# Tuning a nanobody against an FHA domain-containing protein

The target is an FHA domain-containing protein: MVENDELKGTELEGEDQVEDAPNDGDDEEVECPEADVDAEDSVDEGGPPTARLVLKRNGVETDMTFEFRPPATVGRFDPTVGPVDVDLASLDEAQYISRKHARITLSEEGWLLEDLGSSNGSYVLRGDFERVESSPLVDGDEVAFGNARFVFRVSES

The starting nanobody, numbered sequentially along its chain: QVQLVESGGGLVQPGGSLRLSCAASRSLSSFFLVGWYRQAPGKERESVASHLISGSTYYADSVKGRFTISRDNAKNTVYLQMNSLKPEDTAVYYCTTRDMGGKERSWGQGTQVTVSS

Co-folded model of the target and the binder:
């Protein structure tokens, strides 16, 4: 198949093998010293999901949805690191997602997104995408983990 | 969608310098990645340098230490400073972007760089 820019033998799609950035973001923070900071997850009693991340690609919400209850870790599952509540490993975008990327929690003050030291950052759309260490979330906010973009939605609404 | 206009190419002697510019029609903070590719005659287009929204930069081995990518968000412009140019750097250089959450790249039309004595 030919591309529209006359490069017949060249793959110019976003999945070309030269993504400009080696996938080394996961390895720089292989030391997950705060693996213990997720101890609260061990007391999860179960129950229906109360929120979800809806994958958005090319400006359009897809039907790929990741449901969860707070507190929830977000990342790319790796057995050497431990479980994550929202496992993004199957996404094409996973190469830019850390194994322990972010955490979404709920308190009396509302929902909170916290980056867990990810290599490629966590972002919230506030006019433009802004990199955050932590940020409140409300239903309908758009977030990104690396290049994986989502709409955050609360089920009780 | 996004329009990308490169400038700054030209003829330069080995060891010389050029600075390429790429003006984007949208805020650079809407892109996950901005960067430069090049294509020499008879060769496949190859990555040269990229600047991720995270602030990370990446360079092809053949240009590390000689080329520097930078950006000016106020002017929506991406730069490629090329120093210590060699004849093998001769190519058409293309500015490229990828939107946050997008899979496809947008491309400029290219600017020719020729390094020749």
């Amino acid at each position: 198949m030919v591309e529209n820019d006359e490069l017949k033998g060249t793959e110019l799609e976003g999945e070309d093998q030269v993504e400009d950035a080696p996938n080394d973001g996961d390895d720089e923070e292989v030391e997950c010293p705060e693996a213990d900071v997720d101890a609260e997850d061990s007391v999860d009693e179960g129950g229906p999901p109360t929120a979800r991340l809806v994958l958005k690609r090319n400006g359009v919400e897809t039907d790929m949805t990741f449901e969860f209850r707070p507190p929830a870790t977000v990342g790319r599952f790796d057995p050497t690191v431990g479980p994550v509540d929202v496992d993004l490993a199957s996404l094409d975008e996973a190469q830019y997602i850390s194994r322990k990327h972010a955490r979404i929690t709920l308190s009396e003050e509302g929902w909170l997104l916290e980056d867990l030291g990810s290599s490629n950052g966590s972002y919230v759309l506030r006019g433009d995408f802004e990199r955050v260490e932590s940020s409140p979330l409300v239903d309908g906010d758009e977030v990104a983990f690396g290049n994986a973009r989502f709409v955050f939605r609360v089920s009780e609404s | 969608q996004v329009q990308l206009v490169e400038s700054g190419g030209g003829l330069v002697q080995p060891g010389g310098s050029l600075r390429l510019s790429c003006a984007a029609s949208r805020s650079l903070s809407s892109f996950f990645l901005v960067g430069w590719y090049r294509q020499a005659p008879g060769k496949e287009r190859e990555s040269v340098a990229s600047h991720l929204i995270s602030g990370s930069t990446y360079y092809a081995d053949s240009v590390k230490g000689r080329f520097t990518i930078s950006r000016d968000n106020a002017k929506n412009t991406v730069y490629l400073q090329m120093n210590s140019l060699k004849p093998e750097d001769t190519a058409v250089y293309y500015c490229t972007t990828r939107d946050m959450g997008g899979k496809e790249r947008s491309w400029g039309q290219g600017t020719q760089v020729t390094v020749s004595s």

All structures and outcomes here are computed predictions, plausible but unchecked by measurement.

## Round 1: Tyr58 to His

With Tyr58 to His in the binder's CDR2, the interface is predicted to become stronger. The tyrosine rests against target Ala21 and Pro22, while the histidine finds no lasting partner. The binder shifts, and its Leu33, Ser50 and Arg105 lose interactions with target Asp20. These losses don't explain the gain, but His58 is carried forward in the best design so far, the incumbent.

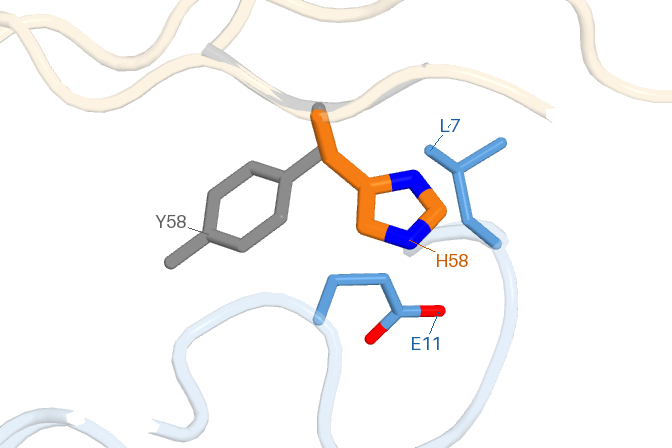
Tyr58 to His near target Leu7 and Glu11, with the old binder laid onto the new pose, the old side chain gray, the new one orange and target residues blue. In every panel, a dashed line is a polar contact in that particular model; the description keeps to bonds found in a majority of the models.

## Round 2: Arg98 to Val

Carrying Arg98 to Val in CDR3, the binder is expected to attach far less firmly. The arginine only grazes target Tyr96 and Asn147, and valine makes no steady contact. As the pose moves, though, binder Met100 loses its packing on target Ala144 and its backbone hydrogen bond to Arg149, and binder Gly101 loses a hydrogen bond to target Asn147. Arg98 may therefore help hold the loop in shape, and it stays.

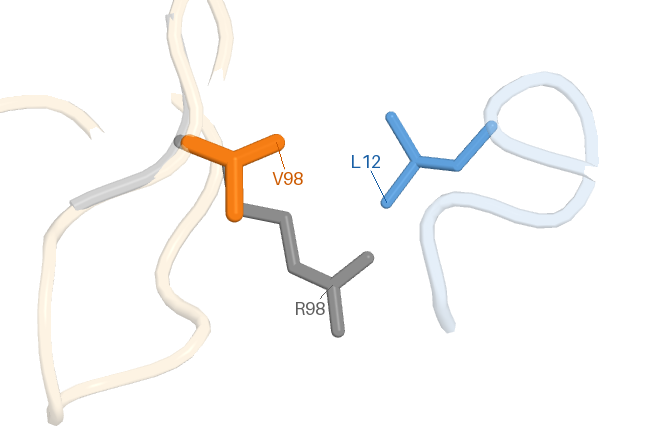
Arg98 to Val with target Leu12, the old binder superimposed on the new pose.

## Round 3: Gly102 to Leu

There is reason to expect that Gly102 to Leu in CDR3 makes binding much weaker. The glycine backbone hydrogen-bonds to target Asn147, and with leucine the binder has no reliable placement. The loop probably needs glycine's small size or backbone freedom here, so the incumbent stands.

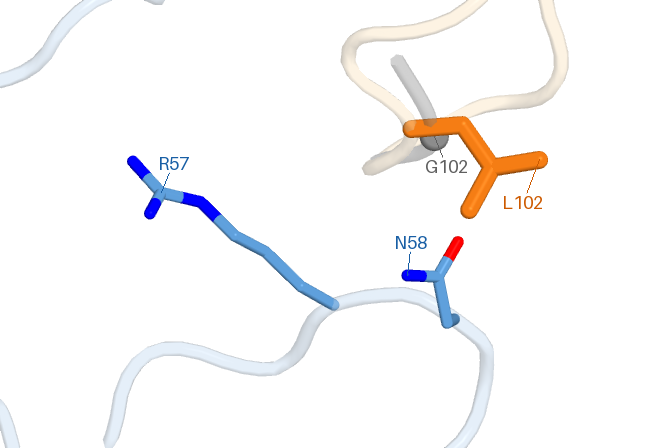
Gly102 to Leu beside target Arg57 and Asn58.

## Round 4: Gly102 to Pro

According to the model, Gly102 to Pro sharply decreases binding. Proline packs against target Glu93 but lacks glycine's bond to Asn147. In the shifted pose, binder Met100 gains contact with target Asn147 but loses its bond to Arg149. Binder Gly101 also loses a bond to target Asn147, and binder Ser29 leaves target Asp128. As with leucine, the loop seems to need glycine, and the swap is dropped.

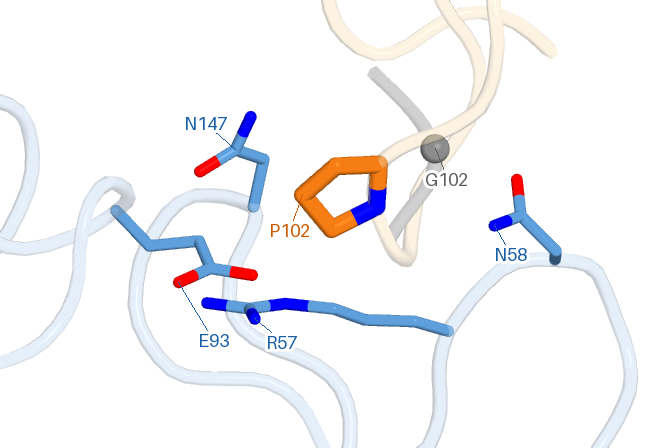
Gly102 to Pro among target Arg57, Asn58, Glu93 and Asn147.

## Round 5: Ser54 to Tyr

Judged against the incumbent, the predicted effect of Ser54 to Tyr in CDR2 is a large reduction in binding. Serine sits against target Asn120, and its backbone hydrogen-bonds to Arg131. The tyrosine variant yields no trustworthy pose, perhaps because the ring is too bulky for this spot. Serine is kept.

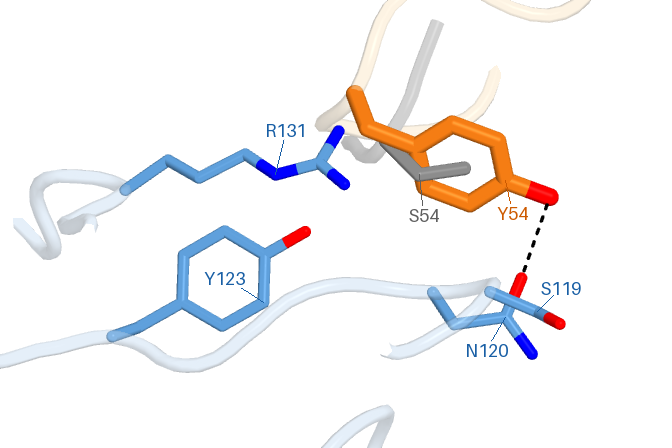
Ser54 to Tyr with target Ser119, Asn120, Tyr123 and Arg131.

## Round 6: Ser29 to Asp

Under Ser29 to Asp in CDR1, the modelled interface becomes neither stronger nor weaker. The pose moves, but aspartate lies against target Asp128 just as serine does. Pairing two acids carries no evident cost and adds no new interaction, so the incumbent remains.

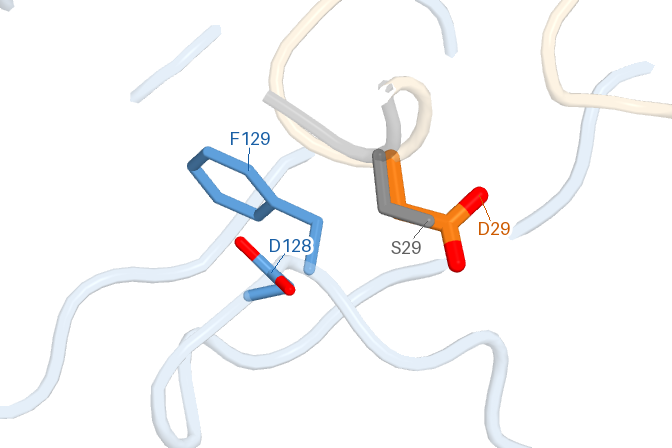
Ser29 to Asp next to target Asp128 and Phe129.

## Round 7: Ser29 to Lys

With Ser29 to Lys, the binder is predicted to attach more firmly. Lysine keeps the contact with target Asp128 and, in an adjusted pose, adds a backbone-to-backbone hydrogen bond with Phe129 and a salt bridge with Glu130. A long, positive side chain probably suits this acidic stretch in a way serine and aspartate cannot. Lys29 joins His58 in the incumbent.

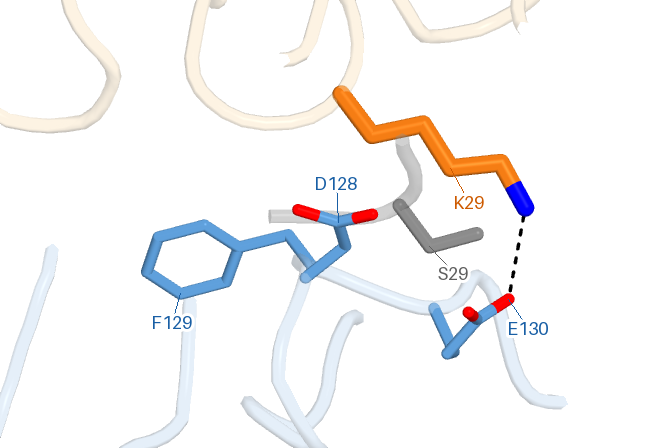
Ser29 to Lys alongside target Asp128, Phe129 and Glu130.

## Round 8: Leu33 to Gly

Leu33 to Gly in CDR1 can be expected to leave binding about the same. The leucine lost its contact with target Asp20 in round 1, and glycine has no steady partner either. Although the pose changes, this side chain appears to contribute little. The incumbent keeps Leu33.

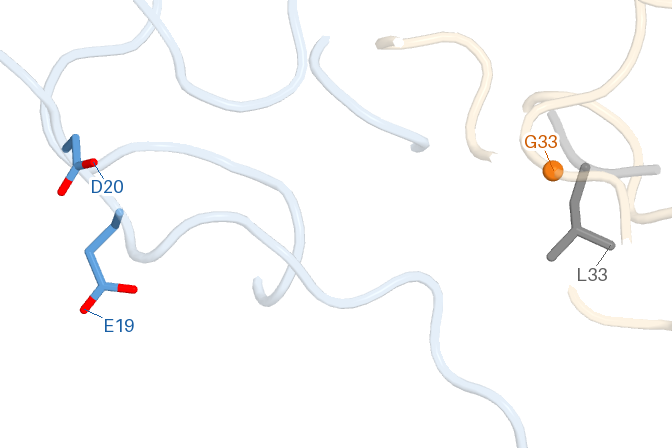
Leu33 to Gly with target Glu19 and Asp20.

## Round 9: Leu52 to Arg

In the model, Leu52 to Arg in CDR2 leaves binding essentially unaffected. Leucine only brushes target Asn120. Arginine hydrogen-bonds to that residue, packs against target Asp20 and Tyr96, and forms a salt bridge with Asp20. However, the binder moves and its Met100 loses contact with target Ala144, which may cancel the gains. The swap is not kept.

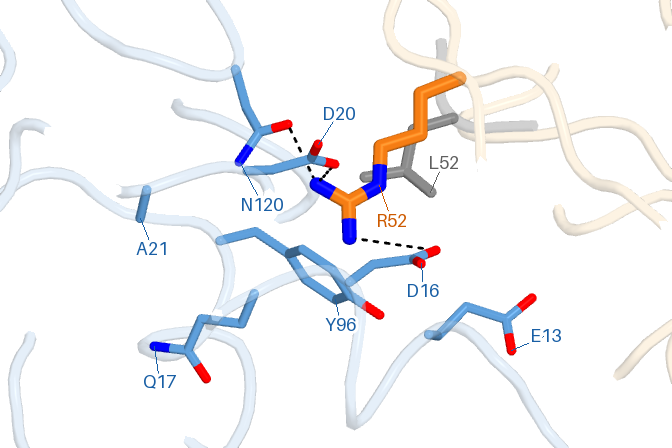
Leu52 to Arg among target residues including Asp20, Tyr96 and Asn120.

## Round 10: Leu52 to Lys

Relative to the incumbent, the computed effect of Leu52 to Lys on binding is neutral. The pose shifts, and lysine only skims target Tyr96 and Asn120, much as leucine skims Asn120. Together with arginine, this suggests that positive charge here brings no net benefit. Leu52 stays.

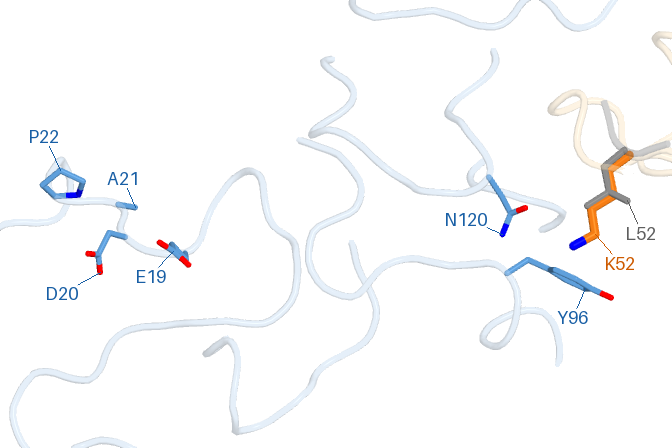
Leu52 to Lys with target Glu19 through Pro22, Tyr96 and Asn120.

## Round 11: Ser54 to Ala

Under Ser54 to Ala, the interface is predicted to stay about as strong. Alanine retains the packing on target Asn120 and the backbone bond to Arg131, though the altered pose lacks the incumbent's backbone bond to target Tyr123. Given the tyrosine result, small size seems to matter more than the hydroxyl. The incumbent is unchanged.

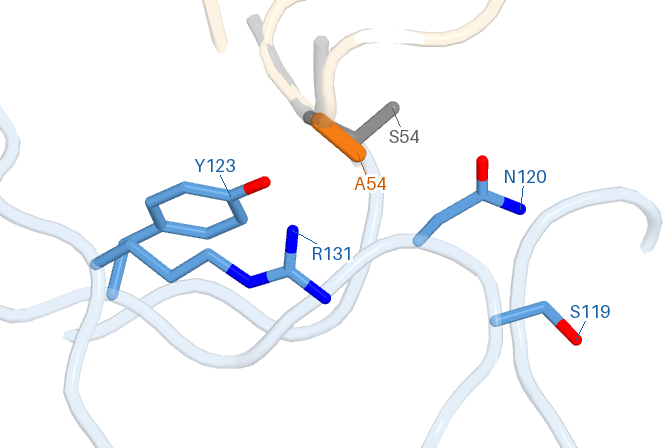
Ser54 to Ala near target Ser119, Asn120, Tyr123 and Arg131.

## Round 12: Met100 to Glu

Carrying Met100 to Glu in CDR3, the binder is expected to hold on far less firmly. Methionine lies across a hydrophobic patch formed by target Tyr123, Phe129 and Ala144. With glutamate, no convincing bound arrangement emerges. The likely reason is the cost of stripping water from a charged group on a nonpolar surface. Met100 is retained.

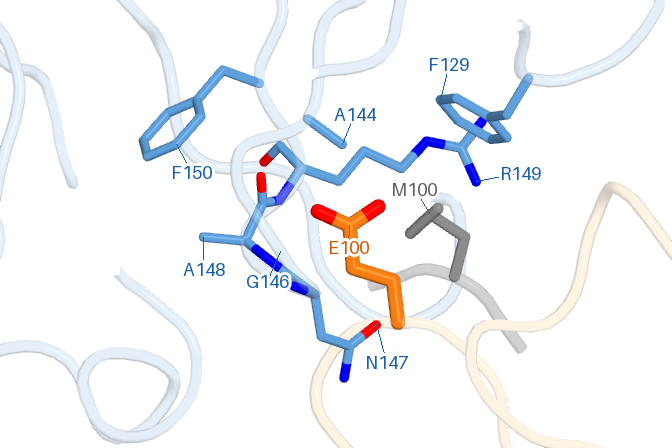
Met100 to Glu laid onto the earlier design's pose, near target residues including Phe129, Ala144 and Arg149.

## Round 13: Gly101 to Glu

There is reason to expect much weaker binding from Gly101 to Glu in CDR3. Glycine bonds backbone to backbone with target Asn58 and Asn147. Glutamate keeps that pairing with Asn147, packs against target Arg57 and Arg149, and hydrogen-bonds to the backbone of Asn58 and Gly59.

The pose also changes. Binder Arg105 gains a salt bridge with target Asp16, and binder Lys103 escapes the like charge of target Arg57. Yet Lys103 loses its salt bridge with target Asp92, and binder Met100 comes off target Ala144. Unseating the loop probably outweighs the new contacts, and the swap is discarded.

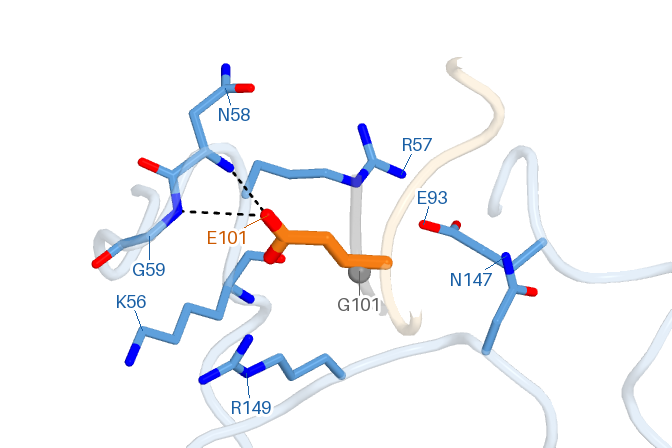
Gly101 to Glu amid target residues including Arg57, Asn58, Gly59, Asn147 and Arg149.

## Round 14: Phe32 to Gln

According to the model, Phe32 to Gln in CDR1 greatly decreases binding. The ring presses against target Tyr96, Gly146 and Asn147, whereas the glutamine variant cannot be placed with confidence. A flexible, polar amide is presumably a poor substitute for that flat aromatic surface. Phe32 stays.

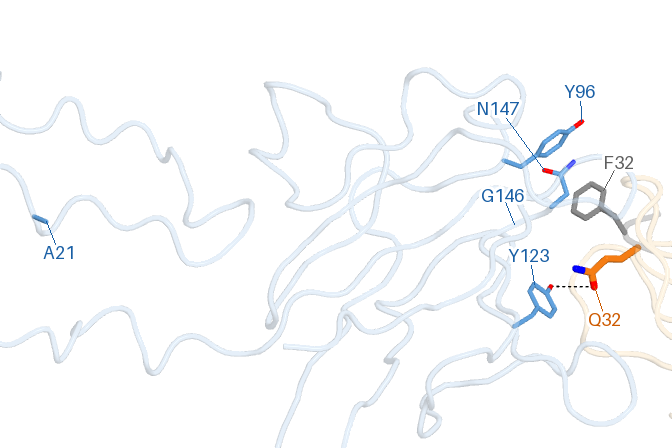
Phe32 to Gln with target Ala21, Tyr96, Tyr123, Gly146 and Asn147.

## Round 15: Ser54 to Arg

Compared with the incumbent, Ser54 to Arg brings a large reduction in predicted binding. Serine fits against target Asn120, with backbone bonds to Tyr123 and Arg131, while arginine gives no dependable pose. Repulsion from target Arg131 may contribute, but crowding would also explain why tyrosine fails and alanine is tolerated. Serine remains.

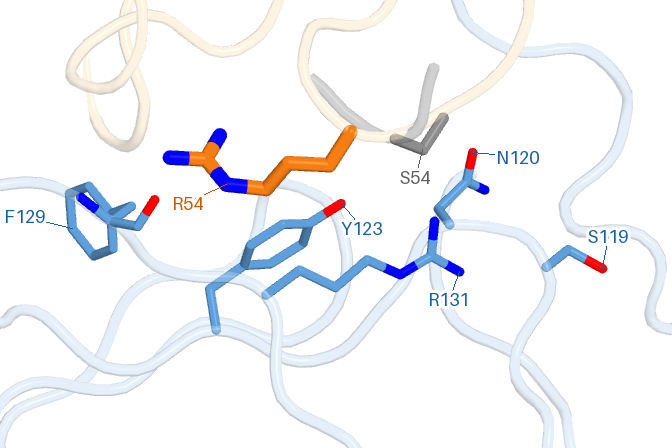
Ser54 to Arg laid onto the earlier design's pose, with target Ser119, Asn120, Tyr123, Phe129 and Arg131.

## Round 16: Met100 to Val

Under Met100 to Val, the modelled interface becomes weaker. Valine still touches target Phe129 but no longer reaches Tyr123 or Ala144, and in the shifted pose binder Lys103 lies against target Arg57. The drop is smaller than with glutamate, suggesting that this position needs both nonpolar character and reach. The incumbent holds.

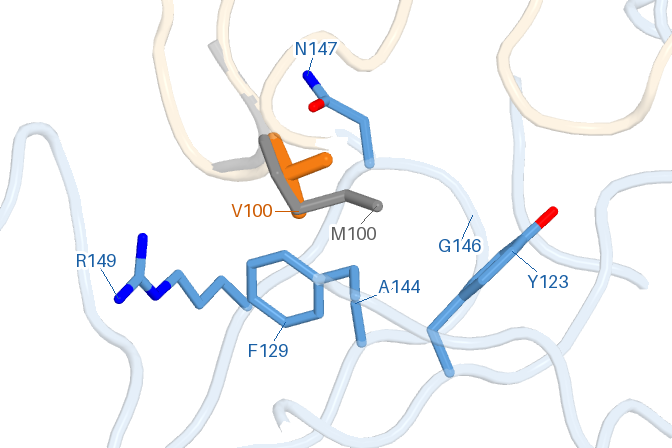
Met100 to Val near target residues including Tyr123, Phe129 and Ala144.

## The best design and what the target wants

The best design carries Tyr58 to His and Ser29 to Lys. It is predicted to bind far better than the start, with moderate confidence in the modelled interface.

Its sequence: QVQLVESGGGLVQPGGSLRLSCAASRSLKSFFLVGWYRQAPGKERESVASHLISGSTHYADSVKGRFTISRDNAKNTVYLQMNSLKPEDTAVYYCTTRDMGGKERSWGQGTQVTVSS

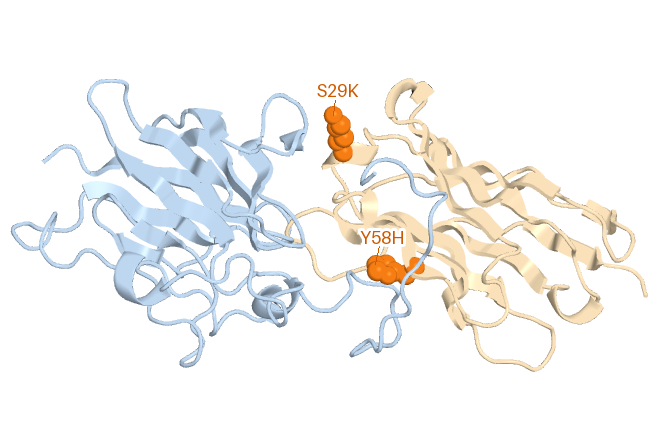
The whole final complex, with the target pale blue, the binder pale orange and the swapped side chains, Lys29 and His58, as orange spheres.

The predictions favor a binder anchored by nonpolar packing: an aromatic ring at position 32 against target Tyr96, Gly146 and Asn147, and a long hydrophobic side chain at 100 across target Tyr123, Phe129 and Ala144. They favor glycines at 101 and 102, whose backbones bond to target Asn147, and arginine at 98, which may support that loop. Position 54 does best with a small residue beside target Asn120, and position 29 with a lysine that reaches target Glu130. Histidine is preferred to tyrosine at 58, for reasons the contacts leave open.

The same predictions argue against bulk at 54, a polar replacement at 32, an acidic or short residue at 100, and replacing Arg98 or either of those glycines. The swaps tried at binder positions 33 and 52 make little difference, and extra contacts bring no predicted gain in the variants that pull binder Met100 away from target Ala144.